# Mutating a minibinder against a Chromatiaceae transmembrane protein

Our target was a transmembrane protein from Chromatiaceae, possibly just one domain of it.

Target sequence: MRDRSYPCRRRTRRLIVALLACAALGARAEVRETELAAAYLYNFSKFVTWPSDSFAGANAPLLLCVYGRPASGDALDTLDGKSAQGHTVRVERRARGAPLRDCHVVYVSLSEQPYLNPLLSTLAGRPTLTVSEAPGFAAAGGMIGFVQLDNRLRFEINLASTEGAGLTISSQLLKLATRVIRD

Starting binder: DEQDDFQDFFFEVAEIRKNGRKTGREYRRLFRRRFGKAAESELMKFLFNMLLDMLDIDEEEEEEERRRR

Backbone model:
Amino acid sequence: MRDRSYPCRRRTRRLIVALLACAALGARAEVRETELAAAYLYNFSKFVTWPSDSFAGANAPLLLCVYGRPASGDALDTLDGKSAQGHTVRVERRARGAPLRDCHVVYVSLSEQPYLNPLLSTLAGRPTLTVSEAPGFAAAGGMIGFVQLDNRLRFEINLASTEGAGLTISSQLLKLATRVIRD
Amino acid sequence: DEQDDFQDFFFEVAEIRKNGRKTGREYRRLFRRRFGKAAESELMKFLFNMLLDMLDIDEEEEEEERRRR
């Protein structure tokens, strides 16, 4: 077919290909980011100190609860079975409304952002490390909030929330944080 | 900054590990070469140990380099 009067069809196909290419680049960046988030989450479990009565015994697991539907997919499952502070990390998925009292770490999935305030109110003062990618998580009273700065994954720490819950954050983690909220 | 550069290093090591075998000693040499004097800071050492632990990299050389003390 001779392209005479309608160059728009070729431009439309070029635009569709360009849009698909942009979507593929975004998906690849998201995969790398979720892997880095999992690495940070593992280090939080290693460098936060819980009150001594938070574990039923020396062989009790460190329970990492994934609350809601994480964008990270299976990246957090790679933490299951790793060692943190002499405890085996056990990863458990918890649906909205499931109990969280036994969790040492609660990863609050971005899916739970509309429900963040009542969730944090329920967990406030408990020695449960709360971590999320939700925007403003640390400012809202969460303990560790992931943030994006210049296309890099960073995190903030709400030190007042951690201290109010009886958790101790290592000085090394505090130095890594882009912001530490003390009030 | 150094934390941003370390994120790139993390993914470079992850990729190298997929395609070959290196010891913890070899990765530590890459780390020291990449970061120079900054590799001696406690914060950068903390980040490097985080990388080793997350990627389950062999630390036999690390025990020898504990050196000392």
């Amino acid at each position: 077919m001779r392209d005479r009067s309608y160059p728009c069809r070729r431009r439309t196909r070029r635009l569709i290909v360009a849009l698909l290419a942009c979507a593929a680049l975004g998906a690849r960046a998201e995969v790398r980011e979720t892997e880095l988030a999992a690495a940070y989450l593992y280090n939080f479990s290693k460098f936060v100190t819980w009150p001594s009565d938070s574990f039923a015994g020396a062989n009790a697991p460190l329970l990492l609860c994934v609350y809601g539907r994480p964008a990270s997919g299976d990246a957090l499952d790679t933490l299951d079975g790793k060692s943190a502070q002499g405890h085996t990390v056990r990863v458990e998925r918890r649906a909205r409304g499931a109990p969280l009292r036994d969790c040492h770490v609660v990863y609050v999935s971005l899916s739970e952002q509309p429900y963040l305030n009542p969730l944090l109110s329920t967990l406030a003062g408990r020695p449960t490390l709360t971590v999320s990618e939700a925007p403003g998580f640390a400012a809202a009273g969460g303990m560790i909030g992931f943030v994006q700065l210049d296309n890099r994954l960073r995190f903030e720490i709400n030190l007042a929330s951690t201290e109010g819950a009886g958790l101790t954050i290592s000085s090394q983690l505090l130095k890594l944080a882009t912001r530490v909220i003390r009030d | 900054d150094e934390q941003d550069d370390f994120q790139d290093f993390f993914f470079e090591v992850a990729e190298i590990r997929k395609n070959g075998r290196k010891t913890g000693r070899e990765y530590r040499r890459l780390f020291r070469r990449r970061f120079g004097k900054a590799a001696e800071s406690e914060l950068m050492k903390f980040l490097f140990n985080m990388l080793l632990d997350m990627l389950d990299i062999d630390e036999e050389e690390e025990e020898e380099e504990r050196r000392r003390r």

Every structure and binding outcome here was predicted by computer, and none was measured in an assay.

## Candidate 1: Q7V and F46M

We begin with Q7V and F46M, predicted to be affinity-reducing. The candidate had no reliable pose. In the starting binder, Gln7 on helix 1 hydrogen-bonded to the backbone of target Leu153, which valine's side chain cannot do. Phe46, on helix 3, nestled against target Phe47, Gln172, Leu173 and Leu176. Either loss could have mattered.

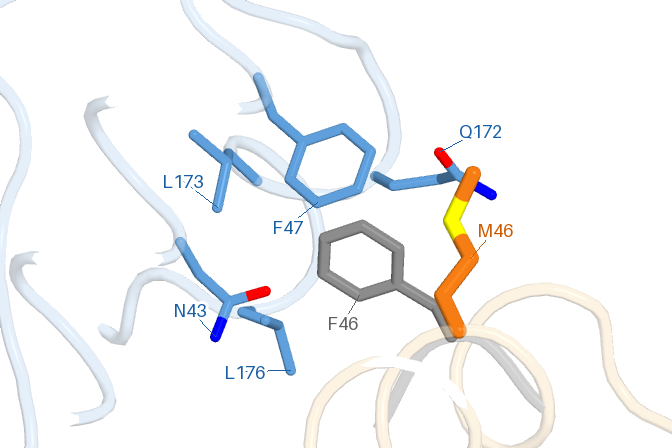
F46M overlaid on the earlier pose near target Phe47, Leu173 and Leu176, with the old side chain gray, the new orange and target residues blue. Each close-up shows one of several predicted models, with close polar atoms joined by dashes; a bond that most other predictions lack is treated as absent in the text.

## Candidate 2: D53N and D56G

With D53N and D56G, predicted binding went up sharply. Binder Asp53, on helix 3, and Asp56, in the following loop, had formed salt bridges with target Lys46 and Lys82, respectively. Asn53 instead hydrogen-bonded to target Asn43 and rested against Lys46, while Gly56 made no lasting contact. Binder Met50 also gained a backbone hydrogen bond to Asn43, so perhaps the helix sat better. This pair became the current lead.

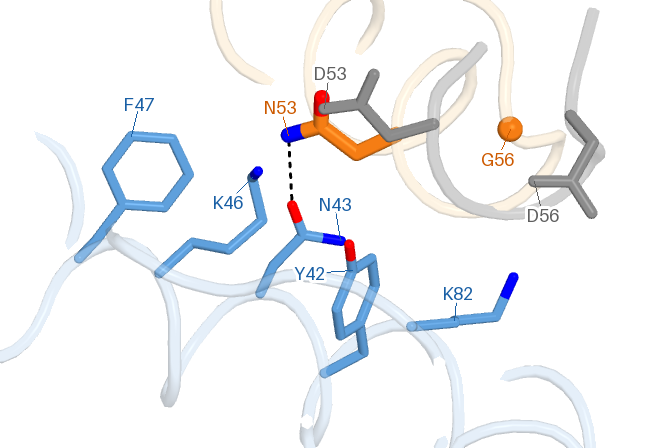
D53N and D56G beside target Asn43, Lys46 and Lys82.

## Candidate 3: Q3I and M54V

Q3I with M54V seemed, in the model, to hurt binding badly. No dependable pose emerged. Binder Gln3 had hydrogen-bonded to the backbone of target Leu176, and Met54 had reached target Ala39, Tyr42, Leu79 and Lys82. Short, branched valine may not span that patch.

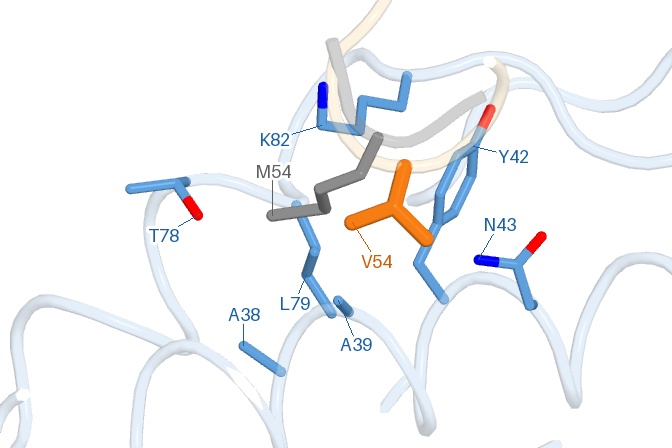
M54V overlaid on the earlier pose near target Ala39, Tyr42, Leu79 and Lys82.

## Candidate 4: A14M and K18R

A14M and K18R came out as affinity-enhancing in the prediction. Neither helix 1 position had held a steady target contact. Now Met14 grazed target Glu35, and Arg18 formed a salt bridge with it, plausibly helped by arginine's broad charged tip. Both mutations joined the current lead.

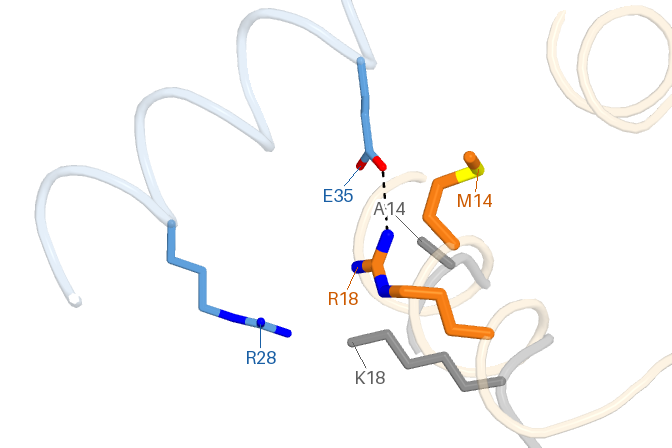
A14M and K18R with target Arg28 and Glu35.

## Candidate 5: Q3I, F11N and L43Q

What happened with Q3I, F11N and L43Q? Predicted binding fell steeply. Binder Ile3 kept its packing but lost the hydrogen bond to target Leu176, and Asn11 lost the phenylalanine's contact with target Leu36. Binder Gln43 gained a hydrogen bond to the backbone of target Lys175, apparently too little compensation. Binder Arg18 also sat near the like charge of target Arg32.

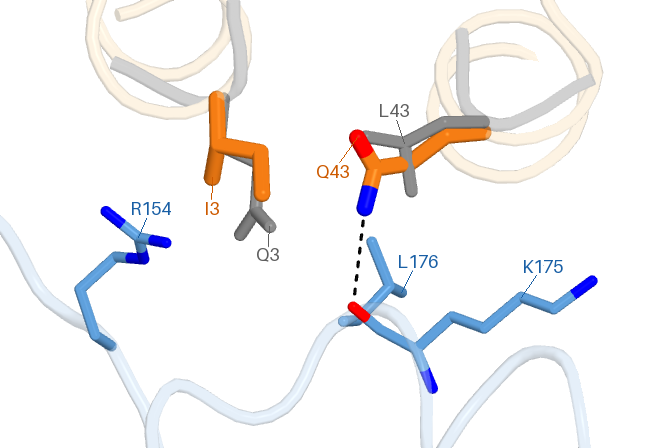
Q3I and L43Q near target Arg154, Lys175 and Leu176.

## Candidate 6: F11N and L30M

F11N with L30M appeared very harmful to modelled binding. The pose became uncertain. Binder Leu30, on helix 2, had no regular target contact, whereas Phe11 had covered target Arg32 and Leu36. That makes the small, polar asparagine the likelier cause.

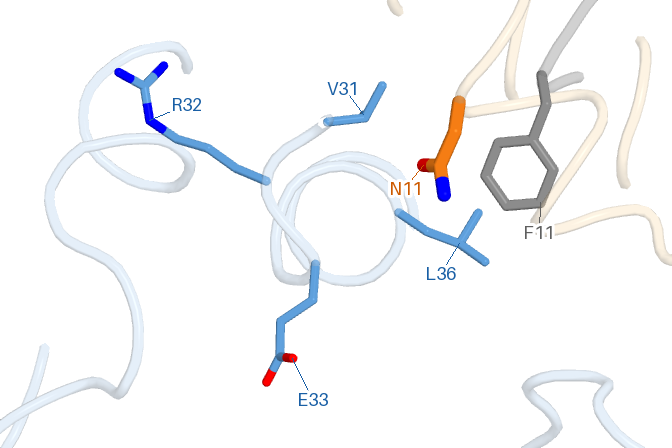
F11N near target Arg32 and Leu36.

## Candidate 7: Q3I and Q7I

Q3I and Q7I were predicted to be strongly affinity-reducing. Here is the instructive part: both isoleucines packed against the same target residues as the glutamines had. What vanished were the hydrogen bonds to the backbone of target Leu176 and Leu153, suggesting that packing alone was not enough. Binder Asp4 also came close to the negative target Asp150.

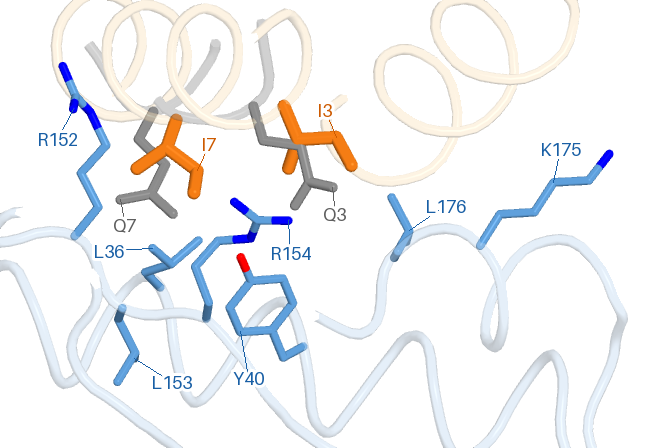
Q3I and Q7I near target Leu36, Leu153, Arg154 and Leu176.

## Candidate 8: K37E, L43M and N49G

With K37E, L43M and N49G, expected binding rose. Binder Met43 leaned on target Leu176 as leucine had, loop position 37 still made no steady contact, and Gly49 gave up a faint touch on target Phe47. The contacts do not explain the gain. All three entered the current lead.

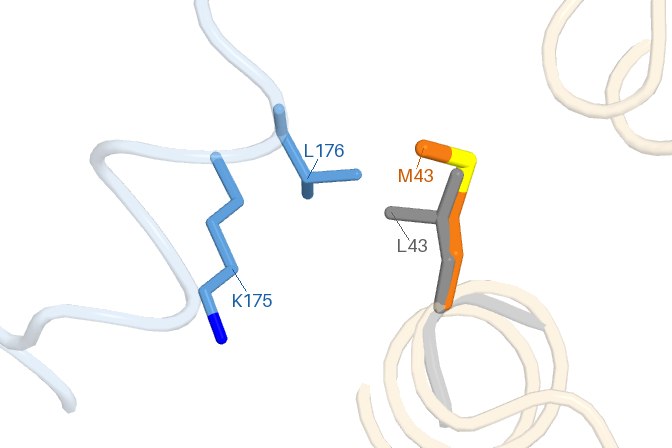
L43M beside target Lys175 and Leu176.

## Candidate 9: Q7I and F11N

Q7I with F11N looked severely damaging to computed binding. No trustworthy pose was found. In the current lead, Gln7 and Phe11 sat a helical turn apart, both against target Leu36. The pair removed a hydrogen-bonding amide and an aromatic ring, probably loosening the hold of helix 1.

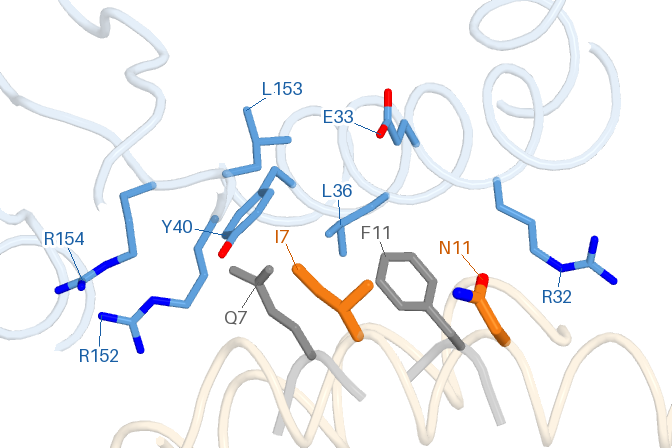
Q7I and F11N near target Arg32, Leu36 and Leu153.

## Candidate 10: M43L and F46Y

For M43L and F46Y, the prediction was a large loss of affinity. The binder could not be placed confidently. Leucine had served at position 43 in earlier leads, so suspicion falls on binder Tyr46. Its hydroxyl may not suit the largely nonpolar site around target Phe47, Leu173 and Leu176.

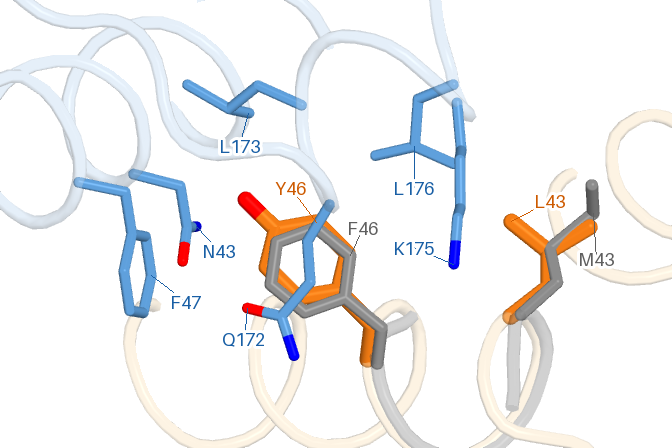
M43L and F46Y near target Phe47, Leu173 and Leu176.

## Candidate 11: Q7I, F11N and E59Y

Under Q7I, F11N and E59Y, predicted binding dropped a long way. Again the pose was unresolved. Binder Glu59, on helix 4, had no stable target contact, and tyrosine there did not rescue the pair from candidate 9.

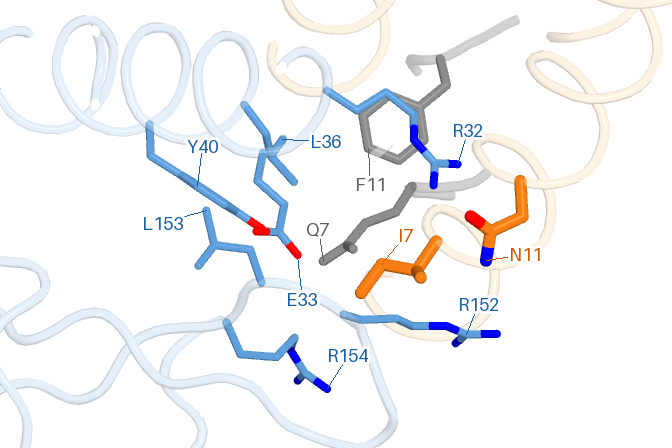
Q7I and F11N beside target Arg32, Leu36 and Arg152.

## Candidate 12: F10V, R18K and M54E

F10V, R18K and M54E seemed to hurt modelled binding greatly. There was no convincing pose. Binder Phe10 had lain across target Glu35, Leu36 and Ala39, and Arg18 had paired with Glu35. Besides altering both, this candidate put a charge where binder Met54 had filled a mostly hydrophobic patch. We cannot divide the blame.

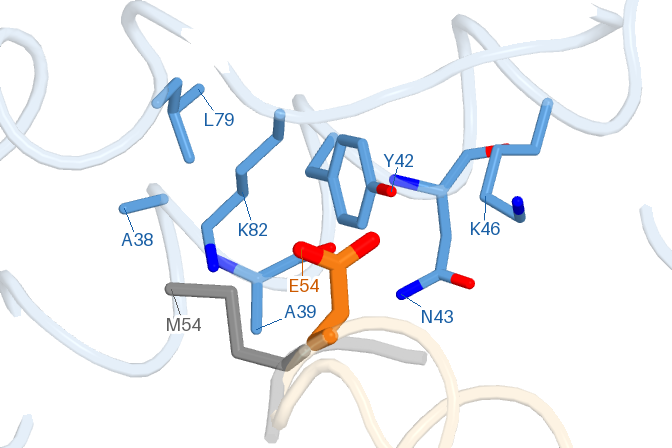
M54E overlaid on the earlier pose near target Ala38, Ala39, Tyr42 and Leu79.

## Candidate 13: D4L and E15Q

D4L and E15Q were computed to be affinity-reducing. Binder Leu4 still touched target Arg152 and gained a backbone hydrogen bond there, but lost the aspartate's salt bridge to Arg154. Binder Gln15 lost the glutamate's bridge to target Arg28. These arginines seem to favor acidic partners.

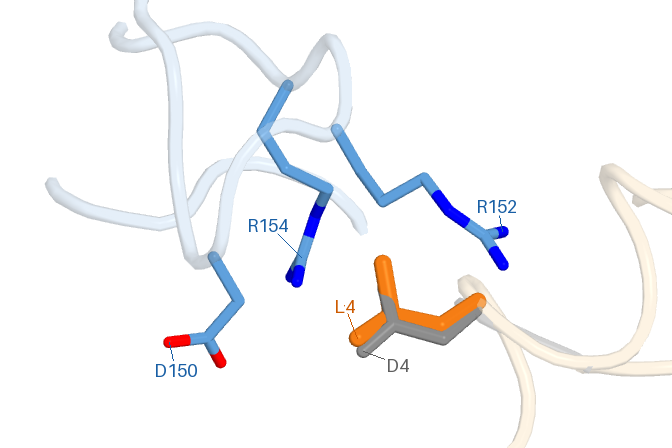
D4L near target Asp150, Arg152 and Arg154.

## Candidate 14: M43Q and E59Y

With M43Q and E59Y, predicted binding went down. Binder Gln43 still met target Leu176, and Tyr59 had no lasting contact. The contacts leave the cause open, though a polar amide may suit that leucine less well than methionine did.

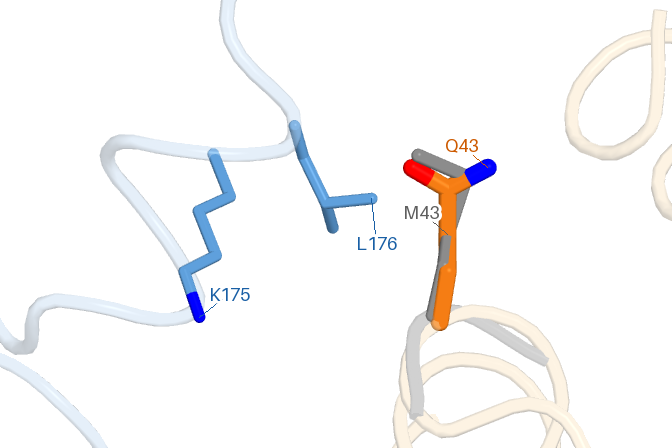
M43Q beside target Lys175 and Leu176.

## Candidate 15: R18A, M50F and N53K

R18A, M50F and N53K appeared to harm computed binding heavily. No pose could be trusted. Binder Ala18 could not bridge to target Glu35, and rigid Phe50 may have crowded the space flexible methionine occupied among target Tyr40, Asn43 and Leu176. Binder Lys53 would also have brought positive charge toward target Lys46.

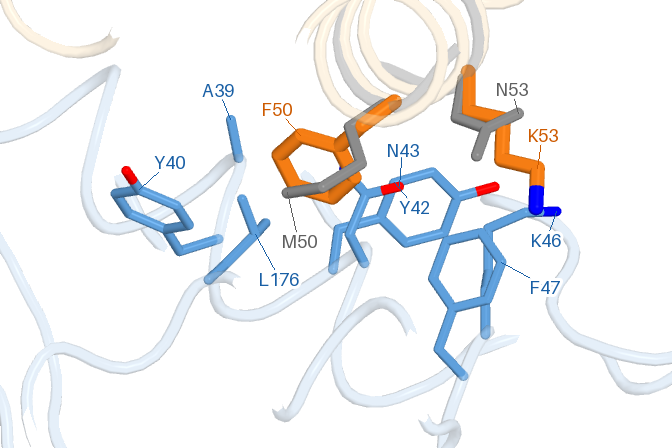
M50F and N53K overlaid on the earlier pose near target Tyr40, Asn43 and Lys46.

## What this target wants

Candidate 8 was the best overall, carrying A14M, K18R, K37E, L43M, N49G, D53N and D56G. It was predicted to bind far better than the starting binder, with a confidently modelled interface.

Final binder: DEQDDFQDFFFEVMEIRRNGRKTGREYRRLFRRRFGEAAESEMMKFLFGMLLNMLGIDEEEEEEERRRR

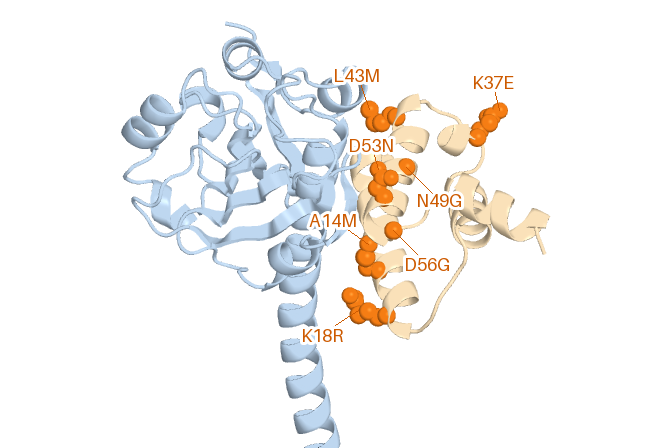
The final complex, with the target pale blue, the binder pale orange and side chains changed from the start as orange spheres.

Mutations always came in groups, so individual preferences remain inferences. On binder helix 1, the predictions favor Gln3 and Gln7 for hydrogen bonding to the target backbone, and aromatic Phe10 and Phe11 over target Leu36. Around them, they favor complementary charges: Asp1, Asp4, Asp8 and Glu15 facing target arginines, and Arg18 facing target Glu35.

On helix 3, they favor nonpolar Met43, Phe46, Leu47 and Met50 around target Leu176, with Met54 reaching target Tyr42 and Leu79. Neutral Asn53, together with Gly56, was preferred to the original aspartates despite their salt bridges.

The predictions argue against replacing the two glutamines with hydrophobic residues, shrinking the phenylalanines, stripping the acids from helix 1, or adding polarity or charge to the hydrophobic face of helix 3.